# Fitting a nanobody to ribosomal protein bL17

A protein surface that mixes charged and greasy side chains poses a chemical problem: a binder must cover the hydrocarbon while compensating every polar group it takes away from water. The site considered here, a largely helical patch on the large ribosomal subunit protein bL17, is such a surface. All structures and effects on binding below come from prediction, not laboratory measurement.

Target: MRHKKRGRRLSRDTSHRQAMIKNMLVSLFKHERIETTVPRAKELRPVAEKVITLGKRGDLHARRQALSILNGDKEVVHKLFTDLAERNKDRQGGYTRILKTRFRYGDCAPMSFIELVERDATSAAE

Starting nanobody: EVQLVESGGGVVQPGGSLRLSCVASRILSSILLMAWYRQTPGNQRDWLATIYIDGDTFYADSVKGRFTVSRDNAKNTVYLQMNSLRPEDTALYYCRDPGDSYWGQGTLVTVSS

Predicted starting complex, target first:
Amino acid sequence: MRHKKRGRRLSRDTSHRQAMIKNMLVSLFKHERIETTVPRAKELRPVAEKVITLGKRGDLHARRQALSILNGDKEVVHKLFTDLAERNKDRQGGYTRILKTRFRYGDCAPMSFIELVERDATSAAE
Amino acid sequence: EVQLVESGGGVVQPGGSLRLSCVASRILSSILLMAWYRQTPGNQRDWLATIYIDGDTFYADSVKGRFTVSRDNAKNTVYLQMNSLRPEDTALYYCRDPGDSYWGQGTLVTVSS
């Protein structure tokens, strides 16, 4: 039973889901707000907050971990260590929030925004 | 702790070149990244370029292709090579670790006819 479930689901669905999560993370940090379903936003949030914690740590090991999580996107990782970490240096968790919006027409999926609490307009202006 | 000293600023004609230096007094090869910024009077400091300890570099669009950041770990020095200088590049230039709160005194670059 265990072998059957793991072999099939792990090899295909897990790889696709991990790639989708990485792409969503890259988009979230690049644009600082994205729209997705509520379940996906809740799945994304703990990983996004882990990544911001890596940026706050600011060492080479944290950079290597962030590159792995962020799909090797050097520009987003650069933004993480030079900008996003600074914005959140005095905040102890809660770096993102989920704002429920509406049900999507057709399939009635519950939709939300997931966004950074400290967004660029606050940092860049000052 | 770590003290960063910028130097190499001066007066140069448009189209000219300058090389800025940033020397750390104590911290050697343990700094993850160093970045260059500039500031004009009455404005916020603008990020220009970053270099990581592993050699990766990043540039603001306004200077990409004209400025090159480099690092000499043996001398604890980061450089900013500025080519094809324009009057709008006139500013006070700073070097720092973005994770630090401290700003040095900067080095003035004036580009004028």

Numbering is sequential along each chain rather than by an antibody scheme.

Initially, the nanobody's Trp47, Thr50, Tyr52 and Phe58 surround the target's His78. Its Asp54 and Asp56 form salt bridges with the target's Arg63, and Asp56 also pairs with the target's Lys74. Each round swaps nanobody residues in the working design, the best so far.

## Round 1: Tyr52Arg

Predicted binding for Tyr52Arg is weaker than for the working design. Tyr52, in CDR2, rests against the target's Arg63 and His78; the variant has no reliable pose. Replacing a ring with a positive charge beside that arginine is plausibly unfavorable.

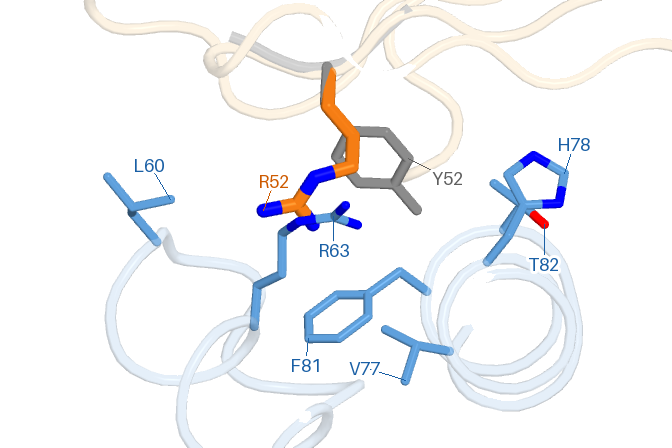
Tyr52Arg overlaid on the earlier pose near the target's Arg63 and His78, with the old side chain gray, the new orange and target residues blue. Throughout, dashed lines are the polar contacts of just the one model drawn; the text counts only contacts that most of the models share.

## Round 2: Leu33Gln

If Leu33Gln is introduced, the predicted verdict is impairment. Leu33, in CDR1, only grazes the target's Thr82, so the contacts do little to explain why the variant cannot be docked with confidence.

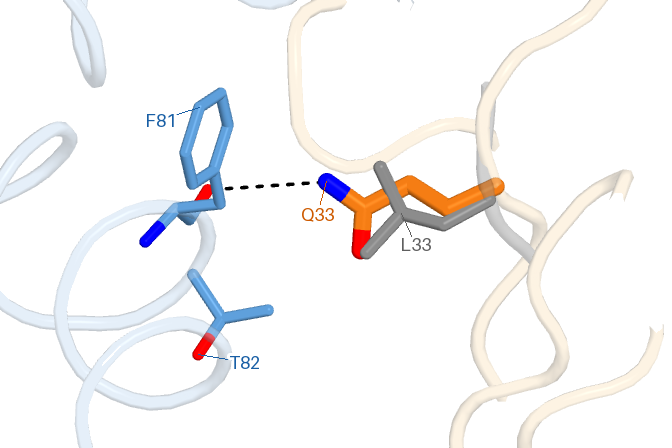
Leu33Gln beside the target's Phe81 and Thr82.

## Round 3: Leu32His/Thr50Met/Asp54Val

Against Leu32His/Thr50Met/Asp54Val, the working design is expected to remain the better binder. Leu32, in CDR1, covers the target's Gly58, Asp59, Leu60, Arg63 and Phe81. In CDR2, methionine cannot reproduce Thr50's hydroxyl bond to the target's His78, nor valine Asp54's salt bridge. No dependable pose emerges, and any of these swaps could be responsible.

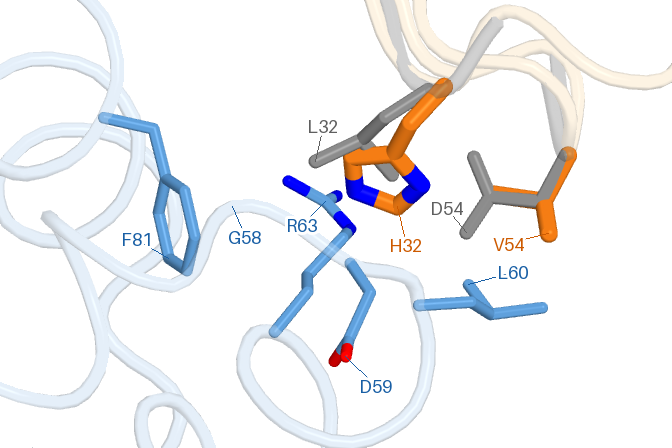
Leu32His and Asp54Val overlaid on the earlier pose near the target's Leu60, Arg63 and Phe81.

## Round 4: Tyr52Thr/Arg96Asn

Modelled binding falls with Tyr52Thr/Arg96Asn, and the pose becomes uncertain. Threonine is probably too short to replace the ring against the target's Arg63 and His78. Arg96, in CDR3, merely brushes the target's Glu86, but its swap may also contribute.

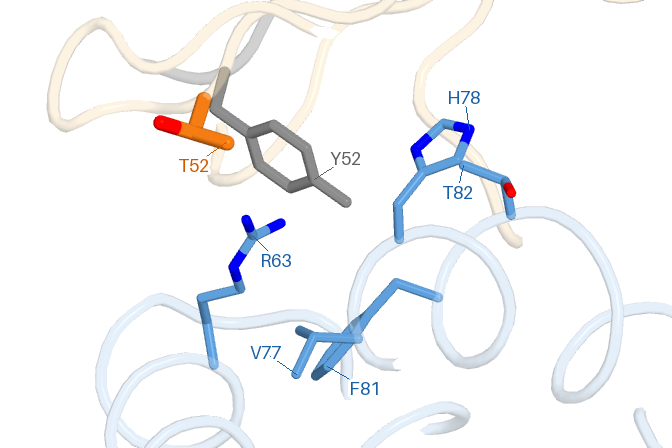
Tyr52Thr near the target's Arg63, His78 and Phe81.

## Round 5: Leu32Glu/Tyr52Trp/Ser101Asp

Introducing Leu32Glu/Tyr52Trp/Ser101Asp is predicted to impair binding. The swaps put an acid where Leu32 meets the target's Asp59 and Phe81, enlarge the ring at 52, and add another acid where CDR3 skims the target's Lys89. With no trustworthy pose, their effects cannot be separated.

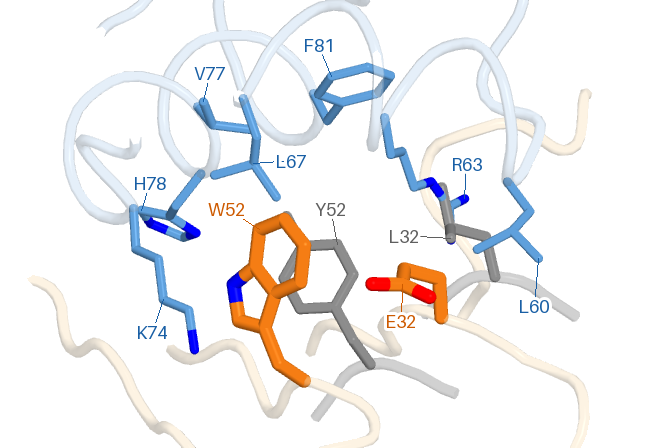
Tyr52Trp and Leu32Glu near the target's Leu60, Arg63 and Phe81.

## Round 6: Pro98Arg

With Pro98Arg, the working design is far outperformed in predicted binding. Pro98, in CDR3, simply leans on the target's Thr82, whereas arginine hydrogen-bonds to the backbone of the target's Gly55, Lys56 and Phe81. Its long side chain ends in a group well suited to donating hydrogen bonds to carbonyl oxygens, which likely explains the gain. Meanwhile, Tyr52 replaces Thr50 as the hydrogen-bond partner of the target's His78. This variant becomes the working design.

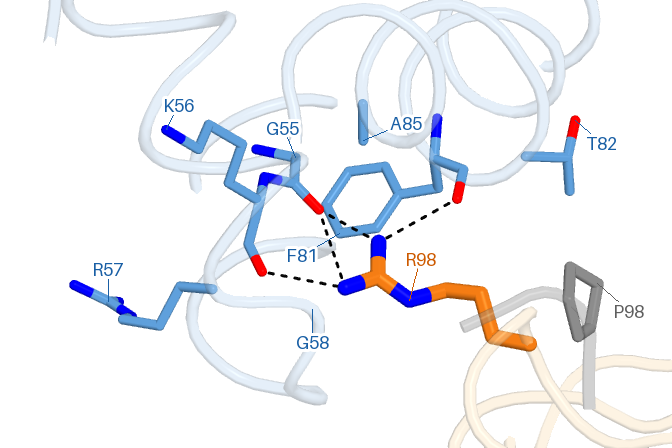
Pro98Arg among the target's Gly55, Lys56, Phe81 and Thr82.

## Round 7: Leu32Gly/Thr50Phe/Arg98Leu

Computed binding for Leu32Gly/Thr50Phe/Arg98Leu is far weaker, with no credible pose. Glycine removes the side chain lying on the target's Phe81, phenylalanine adds bulk beside the target's His78, and leucine cannot make Arg98's hydrogen bonds. Each is a possible cause.

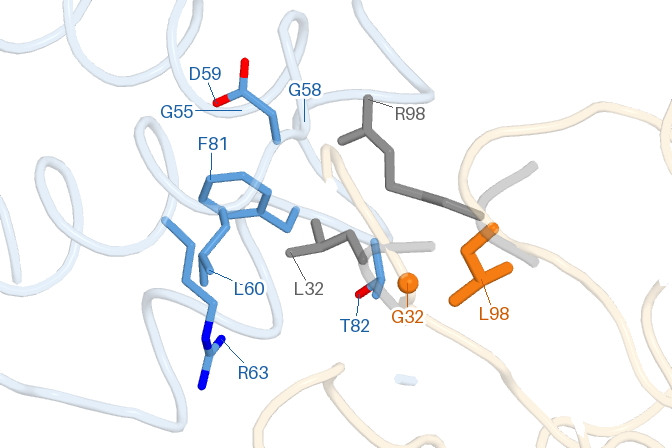
Arg98Leu and Leu32Gly overlaid on the earlier pose near the target's Gly55, Gly58 and Phe81.

## Round 8: Arg98Ile

For Arg98Ile alone, the predicted verdict is severe impairment. Isoleucine's hydrocarbon side chain offers the target's backbone no hydrogen bonds, and the pose is no longer well defined. This isolated swap supports the importance of Arg98.

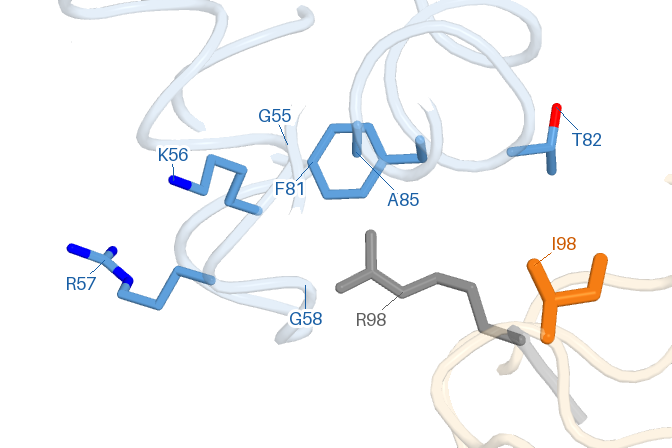
Arg98Ile overlaid on the earlier pose near the target's Gly55, Lys56 and Phe81.

## Round 9: Tyr52Trp/Phe58Tyr

Tyr52Trp/Phe58Tyr is expected to outperform the working design. Both CDR2 rings leave the target's His78: Trp52 lies against the target's Arg63 and Phe81, and Tyr58 against its Lys74 and Val77. The framework's Tyr37 now hydrogen-bonds to that histidine, and Trp47 reaches the target's Glu75, although Leu32 loses some packing.

Broad rings suit both hydrophobic residues and the long stems of arginine and lysine, but neither swap can take sole credit. Tyr52Trp also appears in round 5, so its value evidently depends on its companions. Both swaps are carried forward.

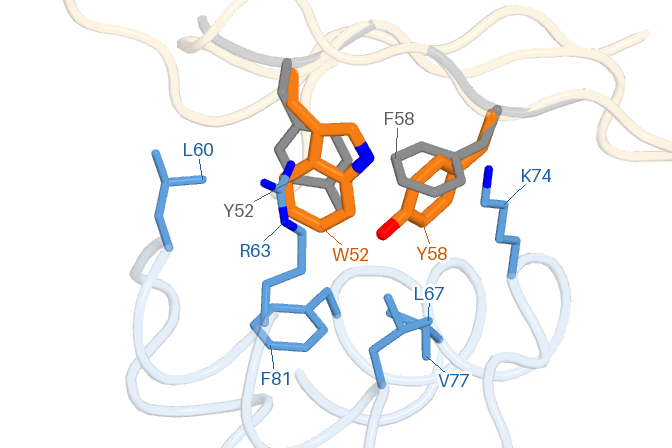
Phe58Tyr and Tyr52Trp near the target's Arg63, Lys74, Val77 and Phe81, with the old binder overlaid on the new pose.

## Round 10: Leu32Asp/Thr57Arg/Tyr58Trp

Predicted binding for Leu32Asp/Thr57Arg/Tyr58Trp is about level with the working design. Trp58 extends the ring's packing to the target's Arg63 and Leu67, while Asp32 gives up the target's Leu60 and hardly meets its Gly58. Arg57, in CDR2, finds no lasting partner. Gains and losses may cancel, and the swaps are not kept.

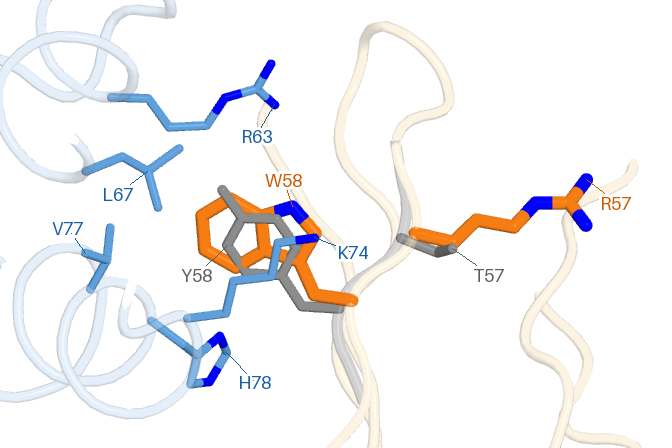
Tyr58Trp and Thr57Arg near the target's Arg63, Leu67, Lys74 and Val77.

## Round 11: Leu33Phe

Leu33Phe brings a large predicted impairment. Leu33 now rests on the target's Thr82, and phenylalanine reaches its Phe81 as well. However, Tyr37 and Trp47 lose their hydrogen bonds to the target's His78. The larger ring seems to buy local contact by unseating the framework.

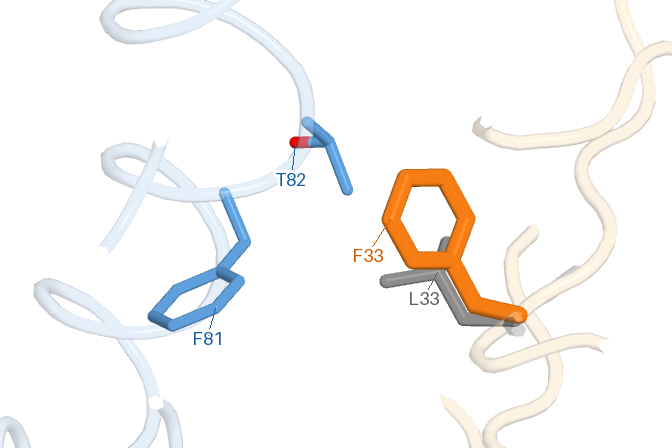
Leu33Phe beside the target's Phe81 and Thr82.

## Round 12: Ile53Ser/Asp56Val/Thr57Ile

With Ile53Ser/Asp56Val/Thr57Ile, the working design is outperformed in modelled binding. Val56 trades a salt bridge with the target's Arg63 for packing against it, and Ile57 makes no persistent contact. Ser53 largely withdraws from the target's Leu60, while Trp52 gains contact with that leucine and the target's Val77. These CDR2 swaps may together let the tryptophan settle more fully, and all are retained.

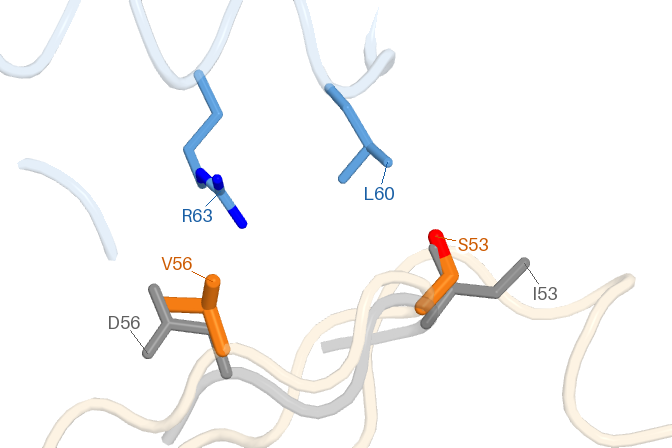
Asp56Val and Ile53Ser beside the target's Leu60 and Arg63.

## Round 13: Leu32Val/Ala35Val/Trp52Leu

Expected binding drops sharply with Leu32Val/Ala35Val/Trp52Leu, leaving no convincing pose. Leucine probably cannot span the target's Leu60, Arg63, Val77 and Phe81 as Trp52 does. Shortening Leu32 beside the target's Gly58 loop, or enlarging CDR1's Ala35 near its His78, may also matter.

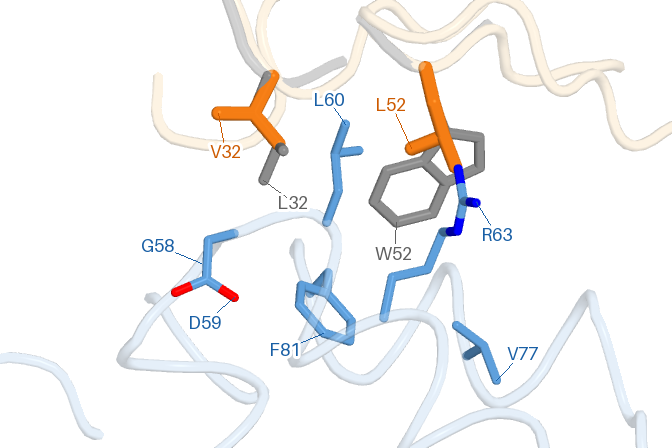
Trp52Leu and Leu32Val overlaid on the earlier pose near the target's Leu60, Arg63, Val77 and Phe81.

## Round 14: Leu32Gly/Ser53Ile/Asp100Asn

If Leu32Gly/Ser53Ile/Asp100Asn is introduced, predicted binding suffers badly and the pose is unresolved. Earlier working designs tolerate Ile53, and CDR3's Asp100 has no stable target partner. Suspicion therefore falls on glycine, which removes packing on the target's Gly58, Asp59 and Leu60 and may loosen CDR1, though it is never tested alone.

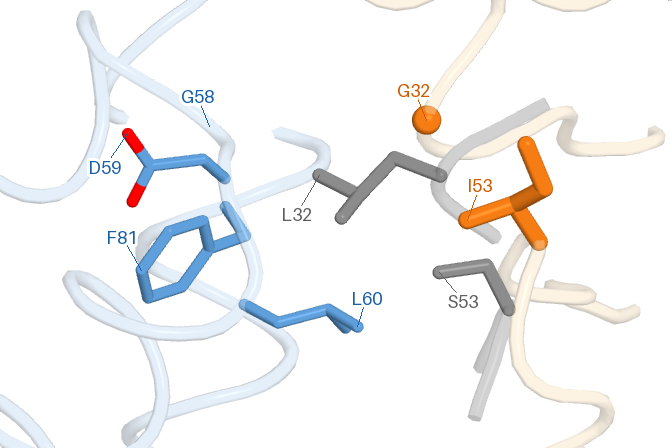
Leu32Gly and Ser53Ile near the target's Gly58, Asp59 and Leu60.

## Round 15: Arg98Glu

Against Arg98Glu, the working design is predicted to be much the better binder. Arg98 bonds to the backbone of the target's Gly55 and Phe81; the variant cannot be placed reliably. Glutamate is polar but accepts hydrogen bonds, so it likely cannot satisfy backbone carbonyls.

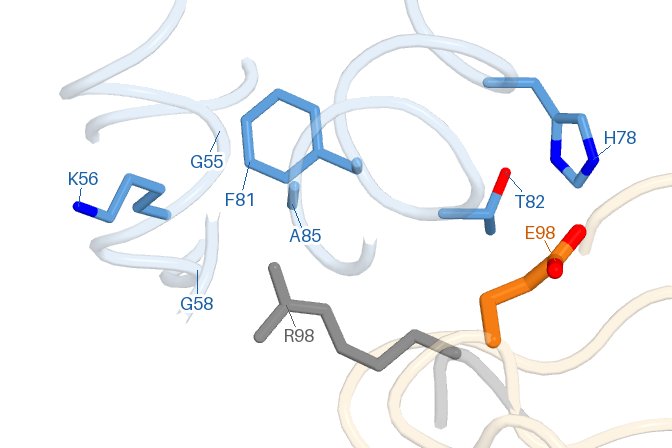
Arg98Glu overlaid on the earlier pose near the target's Gly55 and Phe81.

## Round 16: Ala35Leu

Computed binding for Ala35Leu is much lower than for the working design. Alanine just touches the target's His78, whereas leucine presses on its Thr82. As in round 11, Tyr37 and Trp47 lose their hydrogen bonds to the histidine, again suggesting that added bulk displaces the framework.

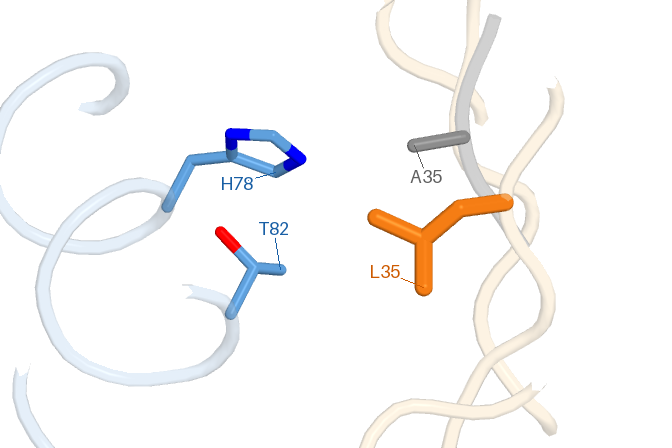
Ala35Leu beside the target's His78 and Thr82.

## Round 17: Trp52Tyr/Val56Asp/Tyr58Phe

The predicted verdict on Trp52Tyr/Val56Asp/Tyr58Phe is a large impairment. These swaps restore starting residues, and the pose shifts. Asp56 regains salt bridges with the target's Arg63 and Lys74, and both rings return to its His78, which loses its bond to Tyr37. The salt bridges apparently cannot repay this loss and the forfeited ring packing on the target's Val77 and Phe81.

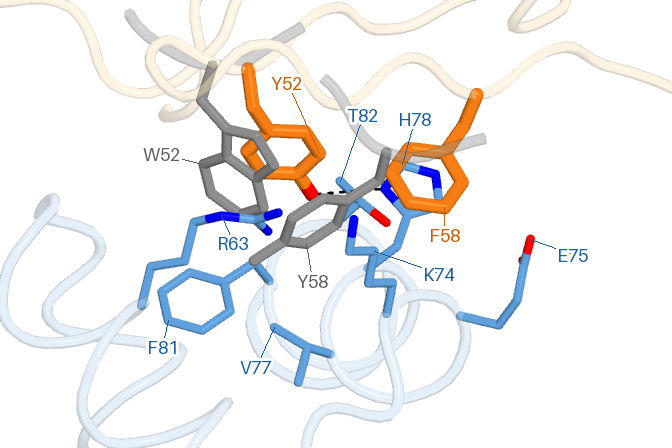
Trp52Tyr and Tyr58Phe near the target's Arg63, Lys74, His78 and Phe81.

## Round 18: Leu33Phe/Trp52Tyr/Val56Asp

Against Leu33Phe/Trp52Tyr/Val56Asp, the working design remains far stronger in predicted binding. The variant adds bulk beside the target's Thr82, shrinks the ring at 52 and restores an acid beside the target's Arg63. No secure pose results, consistent with rounds 11 and 17.

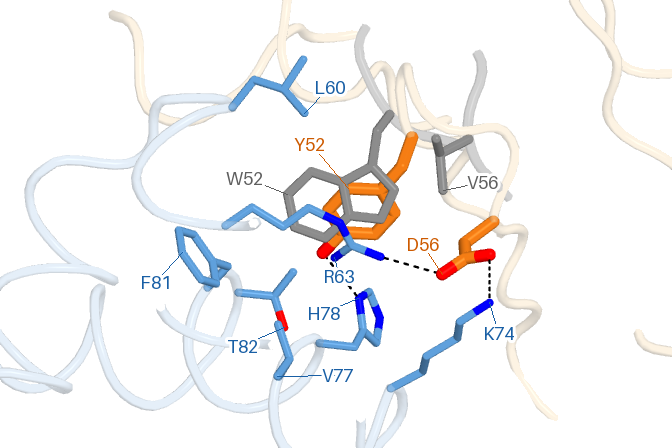
Trp52Tyr and Val56Asp near the target's Arg63, Lys74 and His78.

## The final design and what bL17 asks of a binder

The best design is that of round 12, carrying Tyr52Trp/Ile53Ser/Asp56Val/Thr57Ile/Phe58Tyr/Pro98Arg. Its interface is modelled with confidence, and its predicted binding far exceeds that of the start.

Final nanobody: EVQLVESGGGVVQPGGSLRLSCVASRILSSILLMAWYRQTPGNQRDWLATIWSDGVIYYADSVKGRFTVSRDNAKNTVYLQMNSLRPEDTALYYCRDRGDSYWGQGTLVTVSS

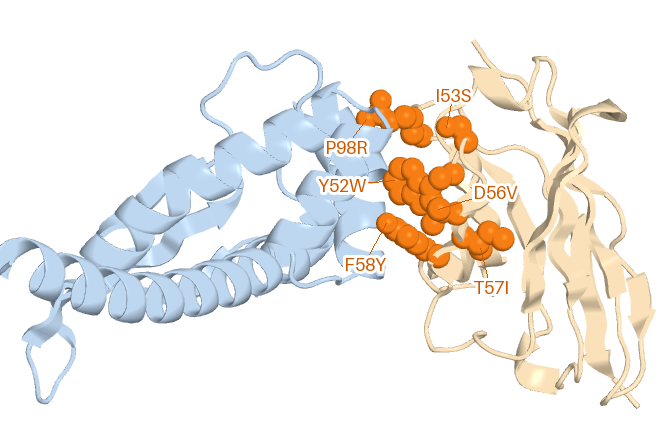
The final complex, with the target pale blue, the binder pale orange and side chains differing from the start as orange spheres.

The predictions most clearly favor arginine at nanobody position 98, hydrogen-bonding to the backbone of the target's Gly55 and Phe81. In combination, they also favor tryptophan at 52 across the target's Leu60, Arg63, Val77 and Phe81, and tyrosine or perhaps tryptophan at 58 against its Lys74 and Val77. Hydrogen bonds from the nanobody's Tyr37, Trp47 and Thr50 hold the target's His78. Asp54 pairs with the target's Arg63 and Arg64, while position 56 can do without an acid.

The predictions disfavor hydrophobic or acidic replacements for Arg98, nonaromatic residues at 52, and extra bulk at 33 or 35. Leucine is the safest choice at 33 and also at 32, although aspartate there is tolerated in one combination. Above all, they discourage gaining local contact at the expense of the framework's hydrogen bonds to the target's His78.